User: What is the target, and where does the binder sit?

Expert: The target is 2-amino-4-hydroxy-6-hydroxymethyldihydropteridine pyrophosphokinase, an enzyme of folate biosynthesis. The site spans helices and loops near its C-terminus, plus a neighboring strand. All structures and binding effects here come from calculation, not measurement.

User: The target sequence is: MAAKVSAFIGIGANLGDARVQVEQALAALARLPQSRLTAQSRLFRTAPVDAGGDDFINAVARIETELPAPALLEQLQALELAAGRERPFRNAPRTLDLDLLLYGDQVIDTPALTVPHPRLAQRAFALIPLLQIDPFISIPGHGAAHQFVPRVADQAITKL

The starting 64-residue minibinder is: MKKYFKKLSEKTFKKHDKDFKEFLKDFLDFQLKRGLIDESEAEDFIEDTFEKWVKKVLKAEKKQ

The two are predicted to dock like this:
Amino acid sequence: MAAKVSAFIGIGANLGDARVQVEQALAALARLPQSRLTAQSRLFRTAPVDAGGDDFINAVARIETELPAPALLEQLQALELAAGRERPFRNAPRTLDLDLLLYGDQVIDTPALTVPHPRLAQRAFALIPLLQIDPFISIPGHGAAHQFVPRVADQAITKL
Amino acid sequence: MKKYFKKLSEKTFKKHDKDFKEFLKDFLDFQLKRGLIDESEAEDFIEDTFEKWVKKVLKAEKKQ
């Protein structure tokens, strides 16, 4: 039997029906094979990282999974691709972003996958929702996640 | 919070309460200041967070 791991998924969408896209992603994450959704954060509105584009809607989900990290990444990429196919024209409003933020207490550093996500401690749109669902989580190699909140205090984030 | 406090000795609480206070400063205060939760949500959040903190402390004490 494969061991069950708690993995944390960053979710973002930024145009059109962004709230609906995030809600649909949460439902899809609950249906992943060998997995179950064990927590989800509130939805947040955040400013886009680049100079252009609309605000994002963001959330974080915790799943308990038997999938190895590479297999989980493939599932997340498949969900992103499926969401993109629902765009009827070039330059349609934003597709879904799903980031593997944490996979248990593992540190993974391969060409295909970096875990902990390299920008987790630097981005309010991931850090704040993560802390809502697991206040005392540690970021492997970095320490308790709440200690990084002051470093993102100037980033725009509001509840939806 | 009283029921979870009964699971911790006074010595254990004093040993670890700094960590809980730092969390409140770092994150709870941030959320309230930014309007990310309201006061009724904060009460529930604190209770749930205290429960998680007690479980974490008890698990750490078992490893000693």

What about mutating binder Phe30 to Ile and Glu41 to Ser?

Expert: Phe30, in the first helix, packs against target Ile128, Val149 and Ala153; Glu41, in the second, forms a salt bridge with target Arg42. Predicted binding is reduced. The mutant has no reliable placement, and either mutation could be responsible.

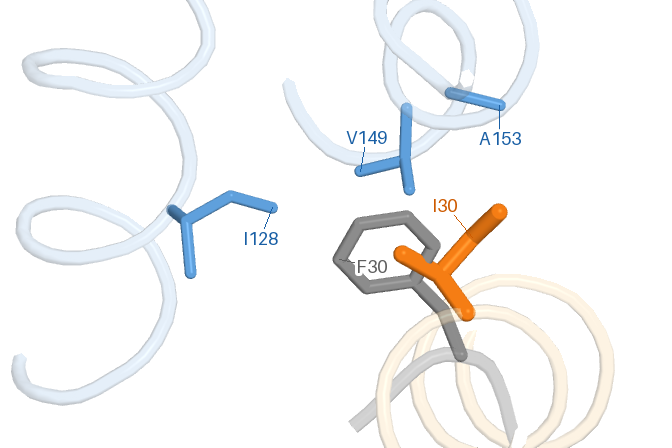
Phe30 to Ile near target Ile128, Val149 and Ala153, with the old side chain gray, the new orange and target residues blue. Throughout, dashed lines are the polar contacts of just the one model drawn; the discussion ignores those that don't recur across predictions.

User: And Asp26 to Met with Gln31 to Met?

Expert: These first-helix residues hydrogen-bond to target His146 and Gln132, respectively. Predicted binding is essentially unchanged, so the starting design remains the current lead. Met26 only grazes the target, while Met31 packs against target Phe44 and Ile128, perhaps offsetting the lost hydrogen bonds.

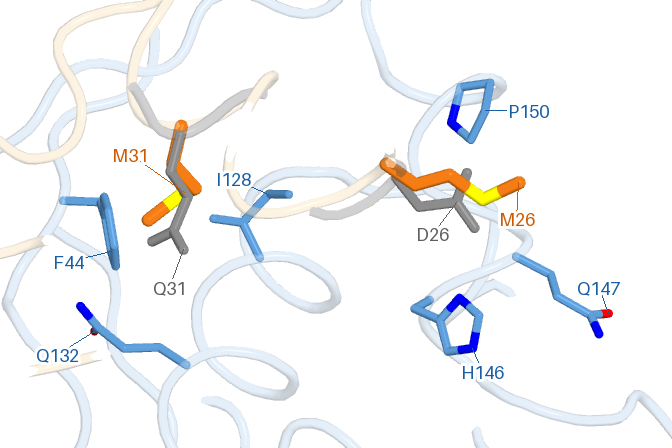
Asp26 to Met and Gln31 to Met, with target Phe44, Ile128, Gln132 and His146.

User: What does Phe30 to Tyr do?

Expert: Phe30 lies on the nonpolar patch of target Ile128, Val149 and Ala153. Predicted affinity increases, making this mutant the current lead. Tyrosine keeps the ring and the same partners, so the contacts leave the gain unexplained.

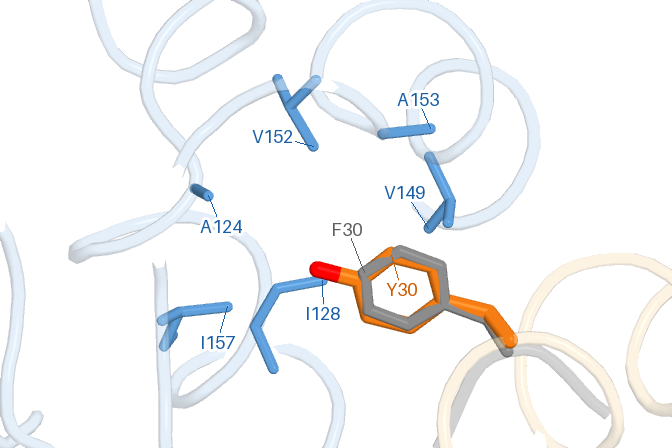
Phe30 to Tyr beside target Ile128, Val149 and Ala153.

User: How about Phe23 to Tyr with Asp26 to Leu?

Expert: Phe23, in the first helix, touches target Pro135, Phe136 and His146; Asp26 hydrogen-bonds to that histidine. The calculation disfavors the pair. Tyr23 loses His146, while Leu26 packs against it and target Pro150 without hydrogen bonding. Either change around the histidine may matter.

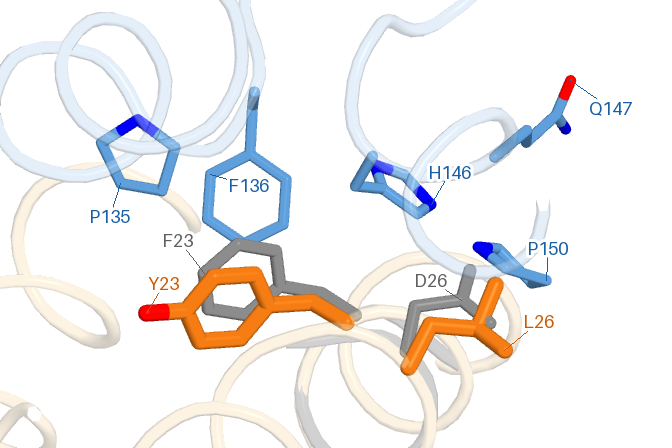
Phe23 to Tyr and Asp26 to Leu near target Pro135, Phe136 and His146.

User: And Tyr30 to Arg with Glu41 to Ala?

Expert: Tyr30 covers the nonpolar patch, and Glu41 pairs with target Arg42 and Lys159. Predicted binding is sharply reduced. No dependable pose emerges. A charge probably suits that patch poorly, but Ala41 also cannot form salt bridges.

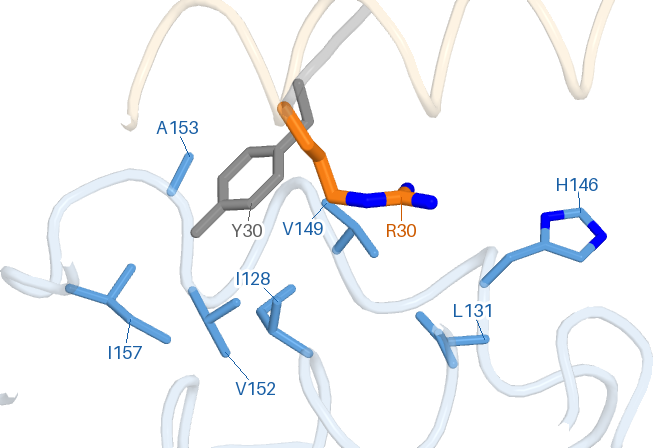
Tyr30 to Arg, overlaid on the earlier pose, near target Ile128, Val149 and Ala153.

User: What about Leu36 to Gln with Trp53 to Tyr?

Expert: Leu36, in the loop between the helices, contacts target Phe44, Ile157 and Thr158; Trp53, in the second helix, rests on target Phe136. The pair is predicted to destabilize the complex greatly. The placement becomes uncertain. A more polar loop residue or a smaller ring could each weaken hydrophobic packing.

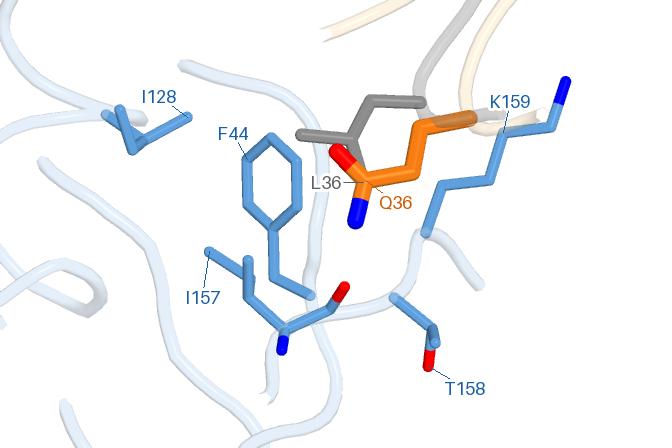
Leu36 to Gln, overlaid on the earlier pose, near target Phe44, Ile157 and Thr158.

User: And Thr49 to Trp?

Expert: Thr49, in the second helix, sits against target Pro135 and Phe136. Predicted affinity decreases steeply. With no trustworthy pose, the reason is tentative, but the bulky indole may not fit.

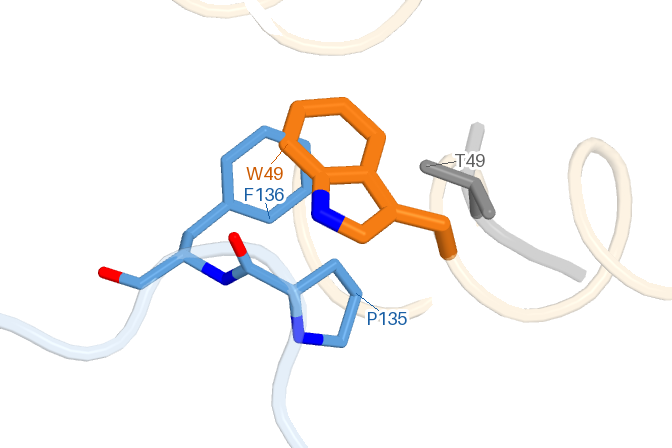
Thr49 to Trp, overlaid on the earlier pose, beside target Pro135 and Phe136.

User: What happens with Arg34 to His and Lys56 to Trp?

Expert: Arg34, late in the first helix, hydrogen-bonds to the target backbone at Ala153 and Gln155; Lys56, in the second, lies against target Phe136. Predicted binding is about the same, so neither is kept. His34 retains the Ala153 bond and touches target Ile157, while Trp56 stays on Phe136. Opposing effects could be canceling.

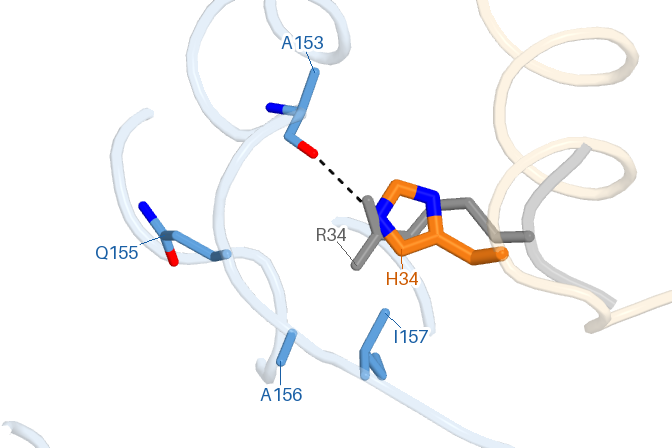
Arg34 to His near target Ala153, Gln155 and Ile157.

User: And Arg34 to His with Lys62 to Ala?

Expert: Arg34 makes those two backbone bonds; Lys62, near the binder's end, has no lasting target contact. The pair is predicted to boost binding greatly and joins the current lead. His34 keeps the Ala153 bond, and Ala62 makes no steady contact. The Leu36 backbone gains a hydrogen bond to target Lys159 and Lys52 reaches target Phe136, while the Gln31 hydrogen bond and Glu41's bridge to target Arg42 disappear. The binder may seat better, though neither mutation can be credited alone.

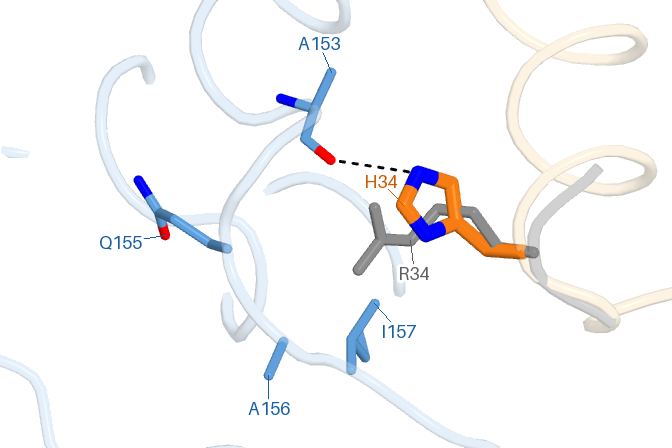
Arg34 to His with target Ala153, Gln155, Ala156 and Ile157.

User: What about Lys56 to Trp alone?

Expert: Lys56 packs against target Phe136. Predicted binding is reduced. Tryptophan touches the same residue, so the contacts offer no clear explanation.

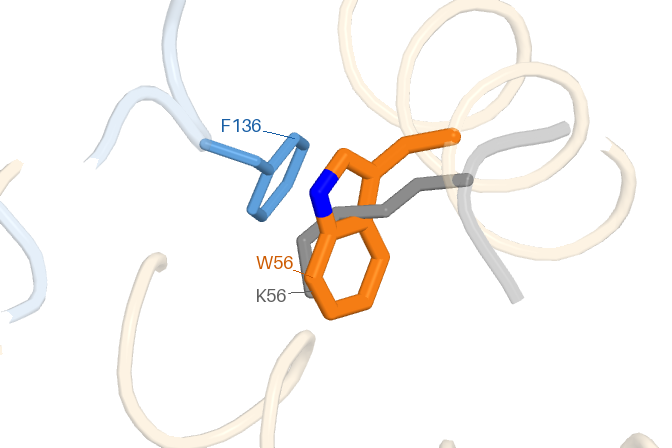
Lys56 to Trp beside target Phe136.

User: And Phe27 to Thr?

Expert: Phe27, in the first helix, nestles against target Ile128, Leu131 and Gln132. The calculation strongly disfavors this mutant. Threonine loses those contacts and merely brushes target His146, probably being too small and polar to fill the ring's place.

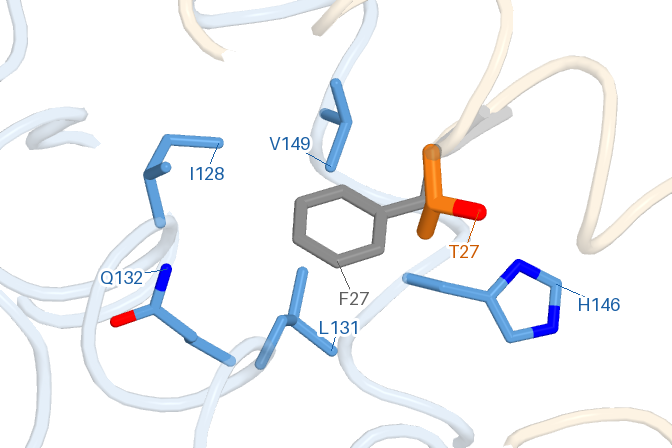
Phe27 to Thr near target Ile128, Leu131, Gln132 and His146.

User: What does Asp26 to Leu do by itself?

Expert: Asp26 both packs against and hydrogen-bonds to target His146. Predicted affinity decreases markedly. Leucine touches target His146 and Pro150, while binder Glu22 takes up hydrogen bonds to His146 and Gln147. The Leu36 backbone bond and Lys52's contact with target Phe136 vanish. Since the Met26 mutant also lacks aspartate's bond without a predicted penalty, leucine's branched shape may contribute.

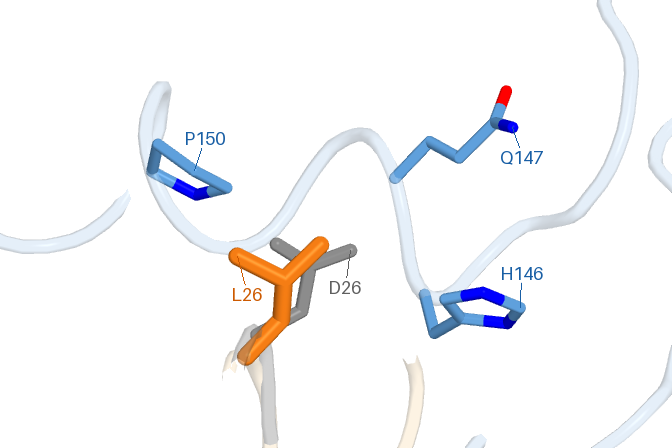
Asp26 to Leu near target His146, Gln147 and Pro150.

User: How about Lys52 to Ala with Lys56 to Trp?

Expert: Lys52, in the second helix, touches target Pro135 and Phe136, and Lys56 touches Phe136. The pair is predicted to diminish binding severely. No convincing pose remains; altering both lysines may disrupt the packing around Phe136.

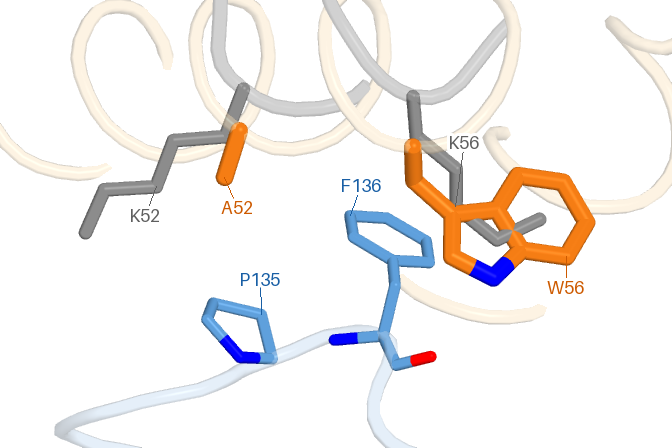
Lys52 to Ala and Lys56 to Trp beside target Pro135 and Phe136.

User: And Glu22 to Ser with Asp26 to Leu?

Expert: Glu22, in the first helix, only skims target His146, which Asp26 hydrogen-bonds. Predicted binding is reduced. Ser22 hydrogen-bonds to target His146 and Gln147, and Leu26 packs against both and Pro150, but the Leu36 backbone bond again disappears. Serine apparently cannot fully compensate for the leucine.

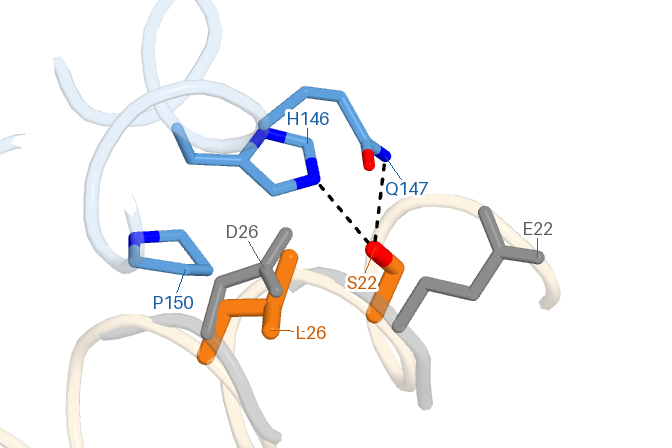
Glu22 to Ser and Asp26 to Leu near target His146, Gln147 and Pro150.

User: What about Tyr30 to Phe with Lys52 to Ala?

Expert: Tyr30 covers target Ile128, Val149, Ala153 and now Ile157; Lys52 touches target Pro135 and Phe136. Predicted affinity holds roughly steady, and the current lead stays. Phe30 keeps those partners and adds target Val152. Ala52 scarcely reaches Phe136, but Lys56 gains a bond to that residue's backbone, possibly compensating.

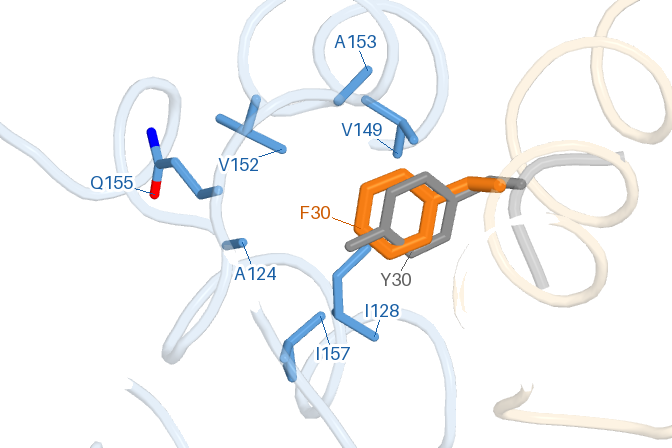
Tyr30 to Phe among target Ile128, Val149, Val152, Ala153 and Ile157.

User: And Glu39 to Pro with Thr49 to Ser?

Expert: Glu39, early in the second helix, has no persistent target contact; Thr49 touches target Pro135 and Phe136. Predicted binding is effectively unchanged, so neither carries forward. Pro39 also lacks steady contact, and Ser49 keeps only Phe136, suggesting that a small residue suffices there.

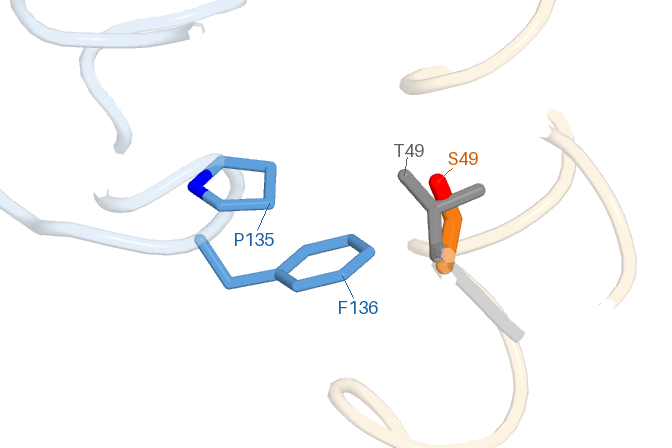
Thr49 to Ser beside target Pro135 and Phe136.

User: What happens with Phe13 to Ala and Glu22 to Ser?

Expert: Phe13, in the first helix, makes no steady target contact, and Glu22 grazes target His146. Predicted binding is improved, and both enter the current lead. Neither new residue adds a contact, and Thr49 and Lys52 lose target Pro135, so the contacts do not account for the gain.

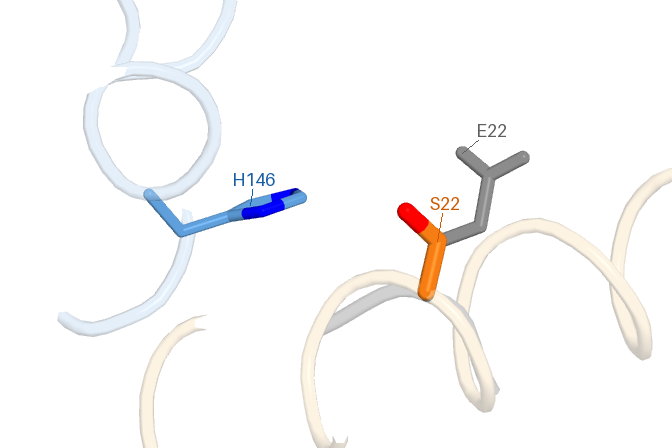
Glu22 to Ser near target His146.

User: And Asp26 to Leu with Lys52 to Ala?

Expert: Asp26 hydrogen-bonds to target His146 and also touches Pro150; Lys52 now just brushes target Phe136. The pair is predicted to destabilize the complex substantially. Leu26 packs against target His146, Gln147 and Pro150, Ala52 has no steady contact, and the Leu36 backbone bond is lost. Leucine is the likelier cause, given its effect alone.

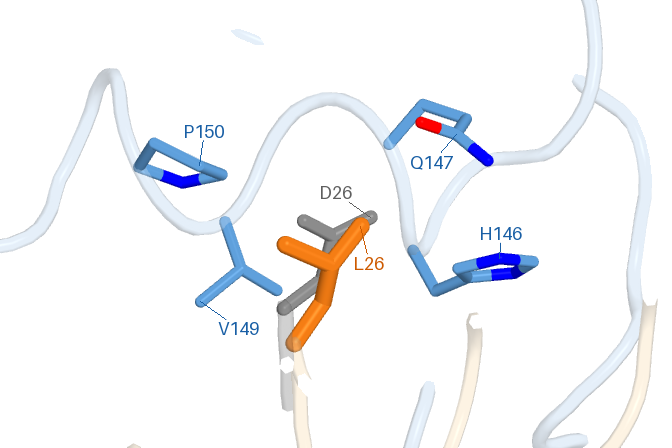
Asp26 to Leu near target His146, Gln147, Val149 and Pro150.

User: Which design comes out best overall?

Expert: The one carrying Phe13 to Ala, Glu22 to Ser, Phe30 to Tyr, Arg34 to His and Lys62 to Ala. Its predicted binding is greatly improved over the start, and its interface is modelled with confidence.

Its sequence is: MKKYFKKLSEKTAKKHDKDFKSFLKDFLDYQLKHGLIDESEAEDFIEDTFEKWVKKVLKAEAKQ

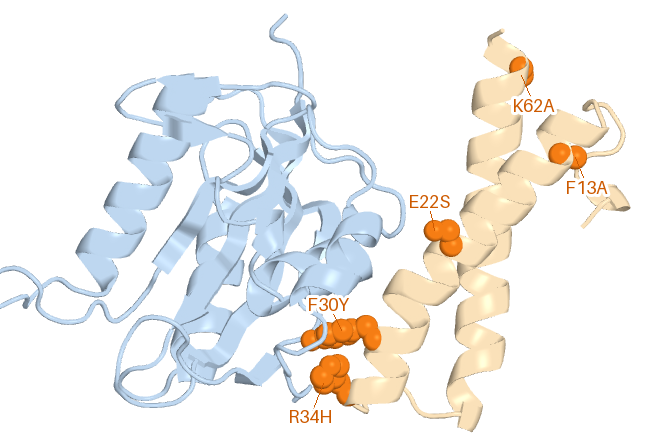
The final complex, with the target pale blue, the binder pale orange and mutated side chains as orange spheres.

User: So what does this target want from a binder?

Expert: The predictions favor aromatic rings along the first helix: Phe27 against target Ile128, Leu131 and Gln132, and Tyr30 or Phe30 over target Ile128, Val149 and Ala153. In the final model, Tyr30 also hydrogen-bonds to the target's Gln155 backbone. Aspartate suits position 26, beside target His146.

His34 bonds to the target's Ala153 backbone, and hydrophobic Leu36 packs against target Phe44, Ile157 and Thr158 while its backbone bonds to Lys159. Binder Phe20, Phe23, Trp53 and Lys56 cover target Phe136, and position 49 appears best kept small.

The calculation disfavors leucine at 26, threonine at 27 and tryptophan at 49 or 56. Isoleucine or arginine at 30 and glutamine at 36 also look risky, though each appears only alongside another mutation.